The target was an OmpA-like domain-containing protein from Alphaproteobacteria, and the sequence used may represent a single domain of it. The binding site ran along the edge of a β-sheet and across the neighbouring helices and loops.

Target sequence: MRVNFAFDSAAIALDQKPALRQLCRIMEEMDIKLVRVIGHTDAVGGAAYNQQLSMLRAKEVTRFFADECHIALERLEAVGVGEQFLLNSGNPKADENRRVEFQAVS

Starting design, a 69-residue minibinder: MKENYKIKIIFWKGKYIVKIVDKKGNEVKKLDLDVKTLKEVFDYLKKNHPEIYEYIMKNPGALTFIFPF

Structure prediction before any mutation:
């Protein structure tokens, strides 16, 4: 379903939502005051498109945290970095490069 | 553990991987865990790798959680 994944590439997959809810609980249990939500893409496509997609991914996750976990928006910083920081730089097109990272800022 | 490590907790294909990364970005440790929840990840670290667990508790800013899209 690659066409559907590209179309919904900023959408949070249904099977990801339980893990994200657990992260909300971890934030509260560890007293993490601020989290940077960092959107990433693989190296497929143009850099400008990937920059926008990465920001959209970060914002969708931020909205999920605000809506589902009731985390105040000032505790969440959305950042999109496109394809600039690949998780697997040896395989720029690998699926694992398409991700969102949550960096605790303490 | 030494200072300036990053702890990456990665949800991949329904399970968690824990990577310890030094300040230069080199992976110095990788744990492929057969667990499906973050609670199980932290329980595993507390029981089996208490030095990593204690580092995380003392340095929450070292944590990065990674979820694929």
């Amino acid at each position: 379903m690659r066409v559907n994944f590209a179309f919904d590439s900023a959408a949070i997959a249904l099977d990801q939502k339980p893990a994200l809810r657990q992260l909300c609980r971890i934030m509260e249990e560890m007293d993490i005051k601020l989290v940077r939500v960092i959107g990433h893409t693989d190296a497929v496509g143009g850099a400008a498109y990937n920059q926008q997609l990465s920001m959209l991914r970060a914002k969708e996750v931020t909205r999920f945290f605000a809506d589902e976990c009731h985390i105040a928006l000032e505790r969440l910083e959305a950042v999109g970095v496109g394809e600039q920081f690949l998780l697997n730089s040896g395989n720029p097109k690998a699926d694992e490069n398409r991700r969102v990272e949550f960096q605790a800022v303490s | 553990m030494k200072e300036n490590y990053k702890i990456k907790i990665i949800f991949w294909k329904g399970k968690y991987i824990v990577k310890i990364v030094d300040k230069k970005g080199n992976e110095v440790k990788k744990l492929d865990l057969d667990v499906k929840t973050l609670k199980e990840v932290f329980d595993y670290l507390k029981k089996n790798h208490p030095e990593i667990y204690e580092y995380i508790m003392k340095n929450p800013g070292a944590l990065t959680f990674i979820f694929p899209f």

All structures and effects on binding described here were inferred by computation, not observed in experiments. At the start, the binder's fourth strand and C-terminal loop paired with the target's backbone between Arg98 and Ala104, while its first two helices met target Gln22, Leu23, Ile26 and Met30. Each round applied mutations to the best design so far, called the reference.

## Round 1: F11E/I66M

Predicted binding was reduced by F11E/I66M. In the binder's first strand, Phe11 had rested against target Gln16, whereas glutamate found no lasting partner. In the fourth strand, Met66 kept target Glu101 but exchanged Arg99 for Leu87. Binder Phe67 also lost target Leu20 and Leu23, and binder Phe69 lost target Ala11. This loosened nonpolar packing may explain the result, although neither mutation could be blamed alone. Both were discarded.

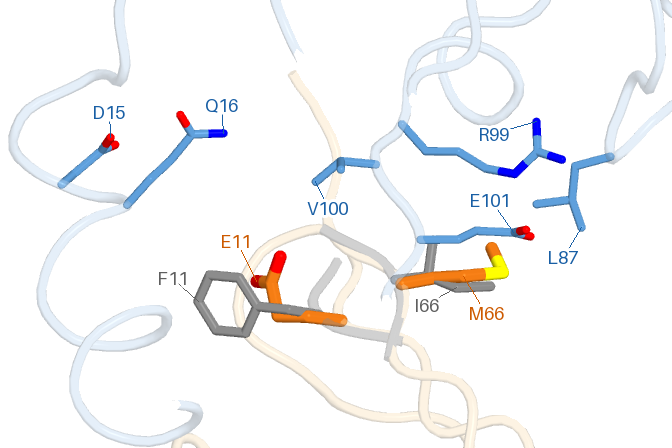
F11E/I66M with target Gln16, Leu87, Arg99 and Glu101, showing old side chains in gray, new ones in orange and target residues in blue. Dashes in these pictures mark polar contacts in a single prediction; the description keeps to bonds found in a majority of the models.

## Round 2: G61E

G61E left predicted binding essentially unchanged. Gly61, in the binder loop before the fourth strand, had grazed target Ala104 and Ser106, and glutamate only brushed Ala104 and Val105. The position was probably exposed enough to leave a charge in water. The reference kept glycine.

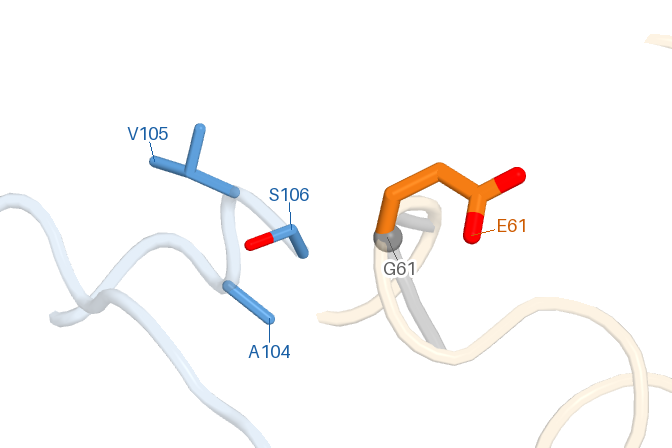
G61E beside target Ala104, Val105 and Ser106.

## Round 3: L63M

L63M was predicted to be harmless, with no clear gain. Like leucine, methionine at this fourth-strand position lay against target Met30, although the backbone hydrogen bond to target Ala104 disappeared. A similarly sized nonpolar side chain apparently served about as well. Leu63 stayed.

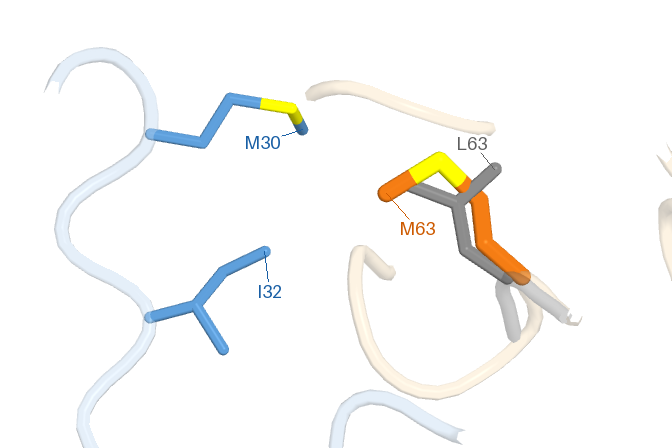
L63M with target Met30 and Ile32.

## Round 4: F42S

Computed binding went down with F42S. Phe42, in the binder's first helix, had covered target Ile26, but the small, polar serine made no persistent contact. Binder Phe65 picked up that isoleucine, while binder Leu63 lost its backbone hydrogen bond to target Ala104. Removing the ring probably cost hydrophobic packing, and the mutation was dropped.

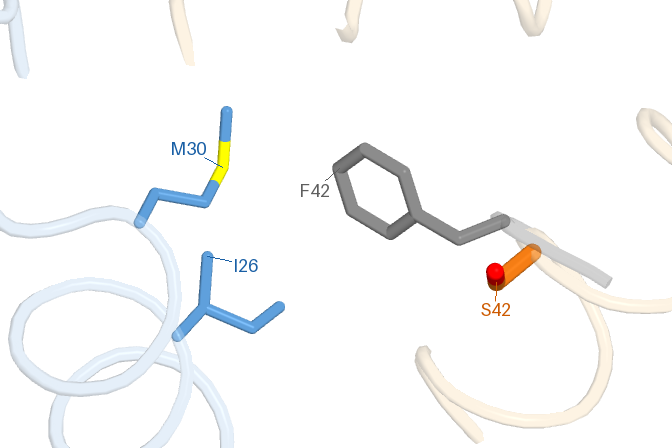
F42S near target Ile26 and Met30.

## Round 5: F42T/I66V

F42T/I66V gave lower predicted affinity. Binder Thr42, like serine, failed to hold target Ile26, whereas Val66 preserved the contacts with target Arg99 and Glu101. Binder Phe69 gained packing against target Arg98 but lost Ala10. The missing ring at position 42 was a plausible cause, though a cost from valine could not be excluded. The starting design remained the reference.

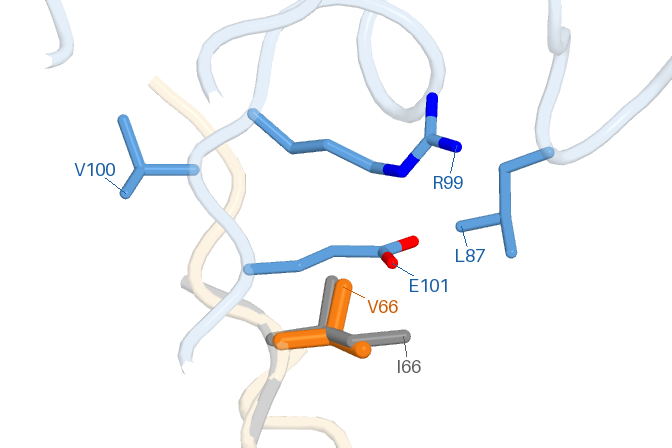
I66V with target Leu87, Arg99, Val100 and Glu101.

## Round 6: P60I

Predicted binding was improved by P60I. In the binder loop after the second helix, proline had only skimmed target Met30 and Ala104. Isoleucine settled against target Met30 and Ile32, and binder Phe11 gained target Ala19. The branched hydrocarbon probably covered the nonpolar patch more fully, and release of proline's backbone constraint may have helped. This design became the reference.

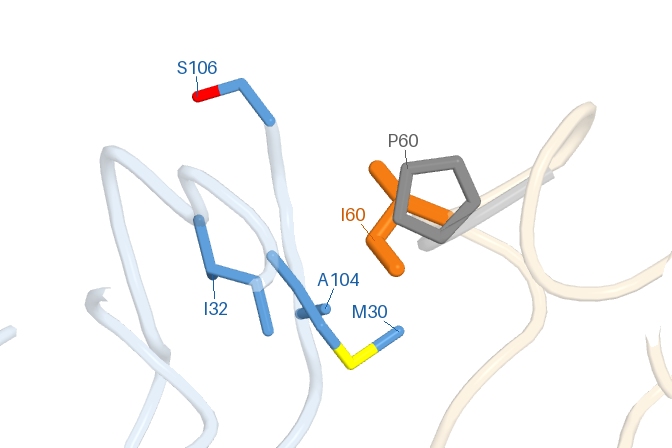
P60I among target Met30, Ile32, Ala104 and Ser106.

## Round 7: F11L

F11L was predicted to be helpful. Binder Phe11 had leaned on target Gln16 and Ala19, while leucine made only glancing contact with Ala19. Elsewhere, the backbone of binder Pro68 gained a hydrogen bond to target Gln16. Removing the ring may have freed that glutamine to reach a polar partner. F11L was carried forward with P60I.

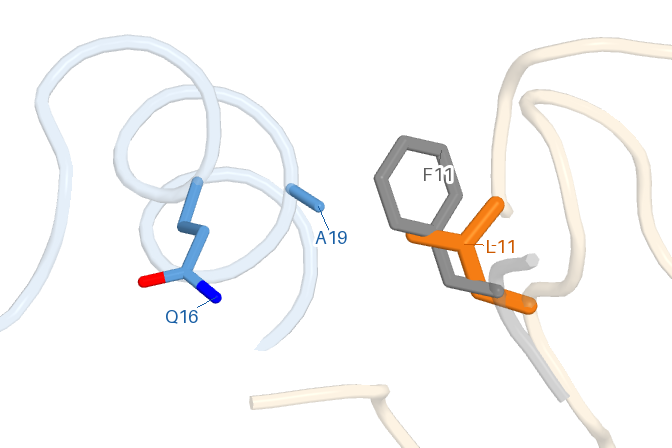
F11L beside target Gln16 and Ala19.

## Round 8: W12F/F69S

With W12F/F69S, predicted binding was weaker. The binder's terminal Phe69 had nestled among target Ala10, Ala11, Ile12, Arg57, Val61, Arg99 and Val100. Serine kept the backbone pairing with target Arg98 and added a hydrogen bond to that residue's backbone, but lost all the packing. In the first strand, Trp12 had lain against target Asp95 and Glu96, whereas phenylalanine scarcely reached Glu96. Emptying the pocket around position 69 probably mattered, but the two effects were not separated. Neither mutation was kept.

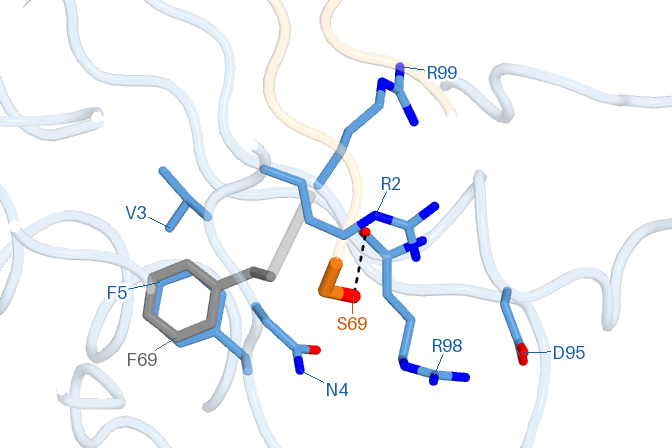
F69S with target Asn4, Phe5, Asp95, Arg98 and Arg99.

## Round 9: K39E

K39E was predicted to be harmful. Lys39, in the binder's first helix, had made no regular contact with the target. Glutamate formed a salt bridge with target Arg25, while binder Thr37 lost target Gln22. The contacts did not clearly explain the decline, although exposed salt bridges often contribute little because both charges must shed water. Lysine was retained.

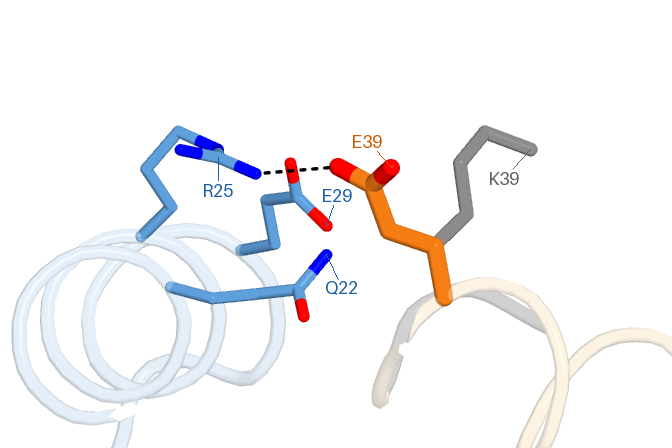
K39E near target Gln22, Arg25 and Glu29.

## Round 10: F42T/F69W

Computed binding went up with F42T/F69W. Binder Trp69 kept phenylalanine's target contacts except Ala11, and added a hydrogen bond to the backbone of target Ser9. Binder Thr42 only grazed target Ile26 and Met30, which Phe42 had covered, and binder Ile60 lost Met30 as well. Tryptophan offers both a broad ring and an NH donor, so it plausibly outweighed those losses, but it was not tested alone. Both mutations entered the reference.

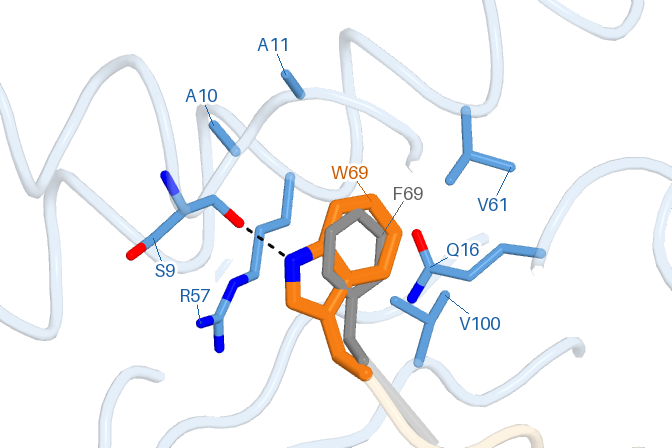
F69W among target Ser9, Ala10, Ala11, Arg57, Val61 and Val100.

## Round 11: G61M/I66W

Predicted affinity was much lower after G61M/I66W. Binder Met61 pressed against target Val105, which glycine had only brushed, and Trp66 added target Leu87 to the existing Arg99 and Glu101 contacts. These gains did not account for the large drop. Tryptophan may have been too bulky for the paired strand, but its effect was not isolated. The pair was discarded.

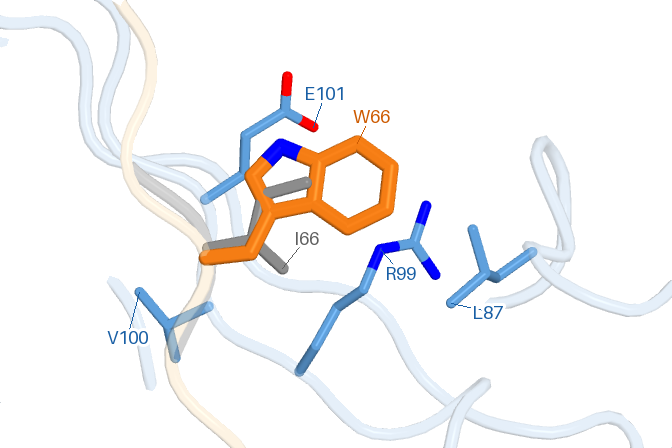
I66W with target Leu87, Arg99, Val100 and Glu101.

## Round 12: L11I

L11I reduced predicted binding. The light contact between binder Leu11 and target Ala19 vanished, and binder Trp69 traded packing against target Arg99 for Arg98. Isoleucine branches closer to the backbone than leucine, so shape may have mattered here more than hydrophobicity. The reference kept leucine.

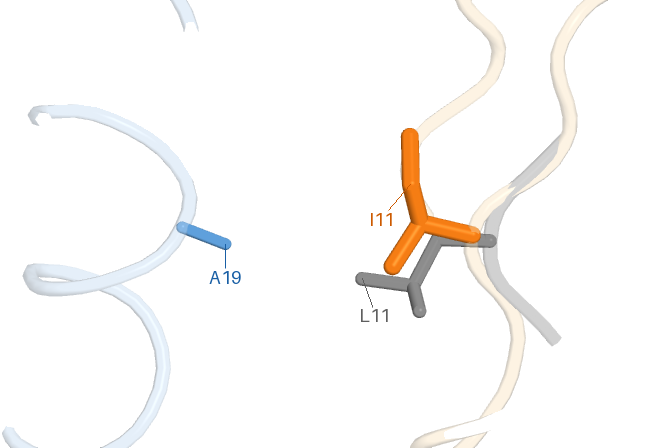
L11I near target Ala19.

## Round 13: G61D

Computed binding stayed about level with G61D. Binder Asp61 sat against target Val105, where glycine had made only marginal contact with Ala104 and Val105. As in round 2, this loop position accepted an acidic side chain without evident benefit, and the mutation was not adopted.

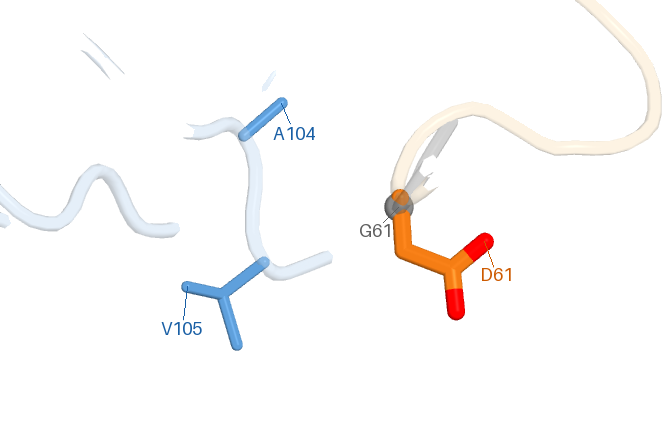
G61D beside target Ala104 and Val105.

## Round 14: T64M/F65L

T64M/F65L, both in the fourth strand, made predicted binding weaker. Met64 retained threonine's contacts with target Glu101 and Gln103. Leu65 still met target Leu23 and Phe102 and kept its backbone pairing, but no longer reached Ile26. Binder Leu63 and Phe67 lost target Met30 and Leu23, respectively, although binder Tyr53 gained Met30. Leucine may have underfilled the space between the target's helix and strand, and losing the strand-favouring threonine could also have contributed. Neither was carried forward.

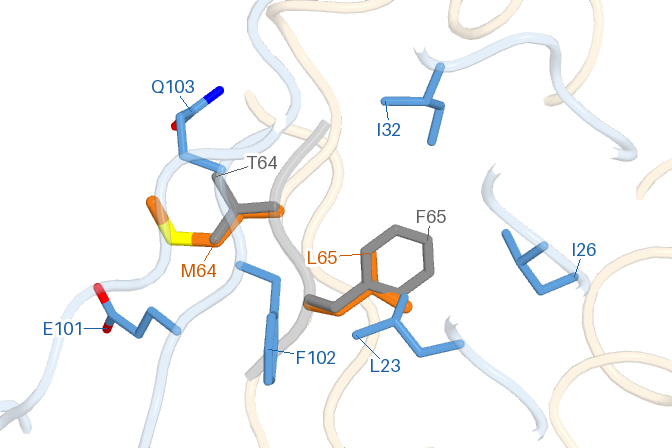
T64M/F65L with target Leu23, Ile26, Glu101, Phe102 and Gln103.

## Round 15: I56L

Predicted affinity was about the same with I56L. In the binder's second helix, either side chain rested on target Met30, as suited an exchange between nonpolar isomers. Binder Ile60 regained contact with that methionine to no clear advantage, so Ile56 remained.

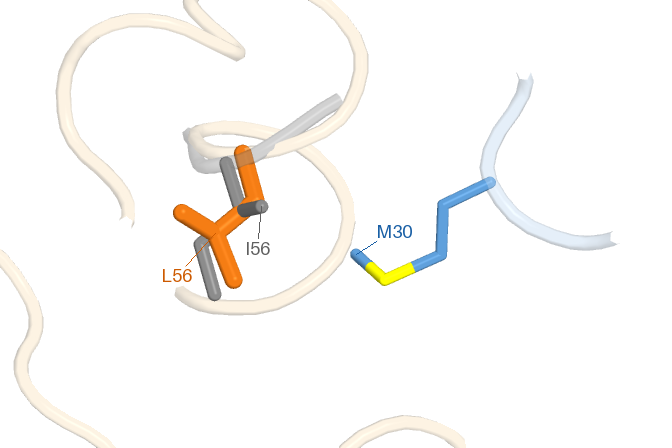
I56L beside target Met30.

## Round 16: F65S

Computed binding went down sharply with F65S. Binder Phe65 had fitted against target Leu23, Ile26 and Phe102 while pairing with the backbone of Phe102. The serine variant could not be placed reliably on the target, so its contacts were unknown. A small hydroxyl-bearing side chain presumably could not sustain this hydrophobic cluster. Phe65 was retained.

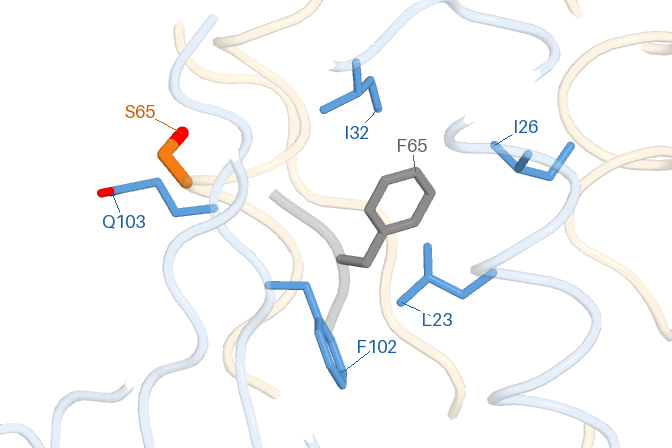
F65S, superimposed on the earlier design's pose, with target Leu23, Ile26, Ile32 and Phe102.

## Round 17: L63D

L63D was predicted to be very harmful. Binder Leu63 had contacted target Met30 and paired with the backbone of Ala104, but aspartate yielded no trustworthy model of the complex. Since methionine had been tolerated, the likely problem was a short, charged side chain facing a nonpolar surface. The mutation was rejected.

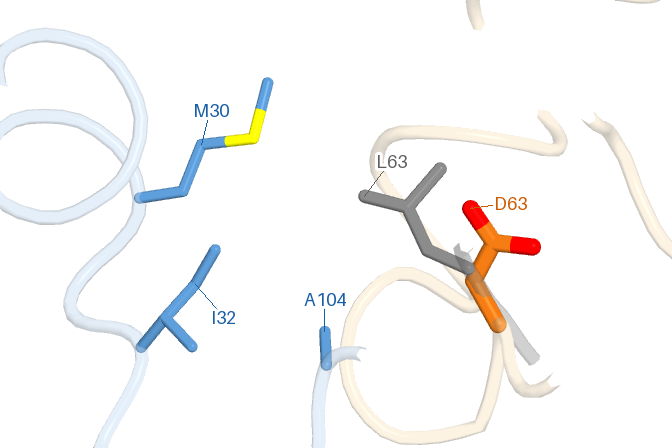
L63D with target Met30, Ile32 and Ala104.

## Round 18: F67Y

Predicted binding was practically unchanged by F67Y. In the fourth strand, tyrosine preserved the contacts with target Ala19, Leu23 and Phe102 and the backbone pairing with Val100. It lost target Leu20, while binder Thr42 gained Ile26. The shared aromatic ring probably did most of the work, and the reference kept phenylalanine.

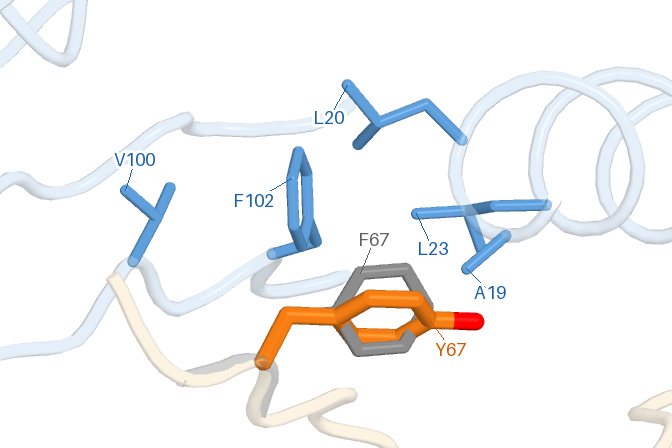
F67Y among target Ala19, Leu20, Leu23, Val100 and Phe102.

## The final design

The best design was the reference established in round 10, carrying F11L/F42T/P60I/F69W. Its predicted binding was far stronger than that of the starting design, and its interface was modelled with confidence.

Final sequence: MKENYKIKIILWKGKYIVKIVDKKGNEVKKLDLDVKTLKEVTDYLKKNHPEIYEYIMKNIGALTFIFPW

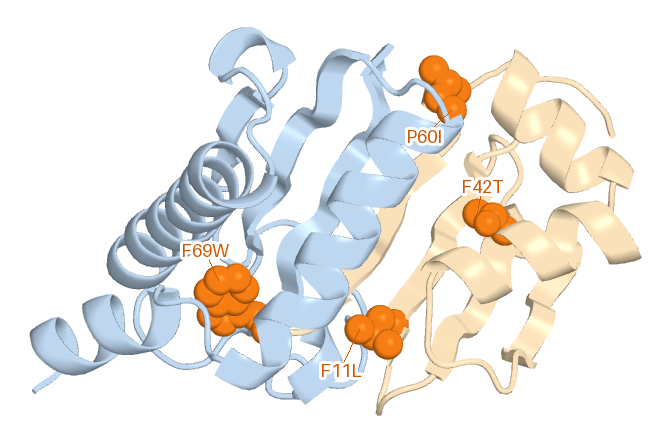
The whole final complex, with the target in pale blue, the binder in pale orange and side chains that differ from the start as orange spheres.

The predictions favoured a binder whose backbone paired with target Arg98, Val100, Phe102 and Ala104 while presenting large hydrophobic side chains. Binder position 63 suited leucine or methionine against target Met30, position 65 phenylalanine against target Leu23, Ile26 and Phe102, and position 67 either phenylalanine or tyrosine. At position 69, the best design had tryptophan filling the pocket and hydrogen bonding to target Ser9.

Around this core, the predictions preferred binder Ile60 beside target Ile32, and leucine over phenylalanine or isoleucine at position 11. Binder Trp12, Leu38, Met57, Thr64 and Ile66 supplied further contacts, though none was varied alone. Position 56 accepted isoleucine or leucine, and position 61 tolerated negative charge.

The clearest changes to avoid were small polar or charged residues at binder positions 63 and 65. Glutamate at 39 was disfavoured despite its salt bridge, and shrinking Phe42 lowered predicted binding except alongside F69W. Serine at 69 and every replacement of Ile66 also fared poorly, although always with a second mutation. Overall, the predictions rewarded well-fitted nonpolar packing along the paired strand more consistently than the mere addition of contacts.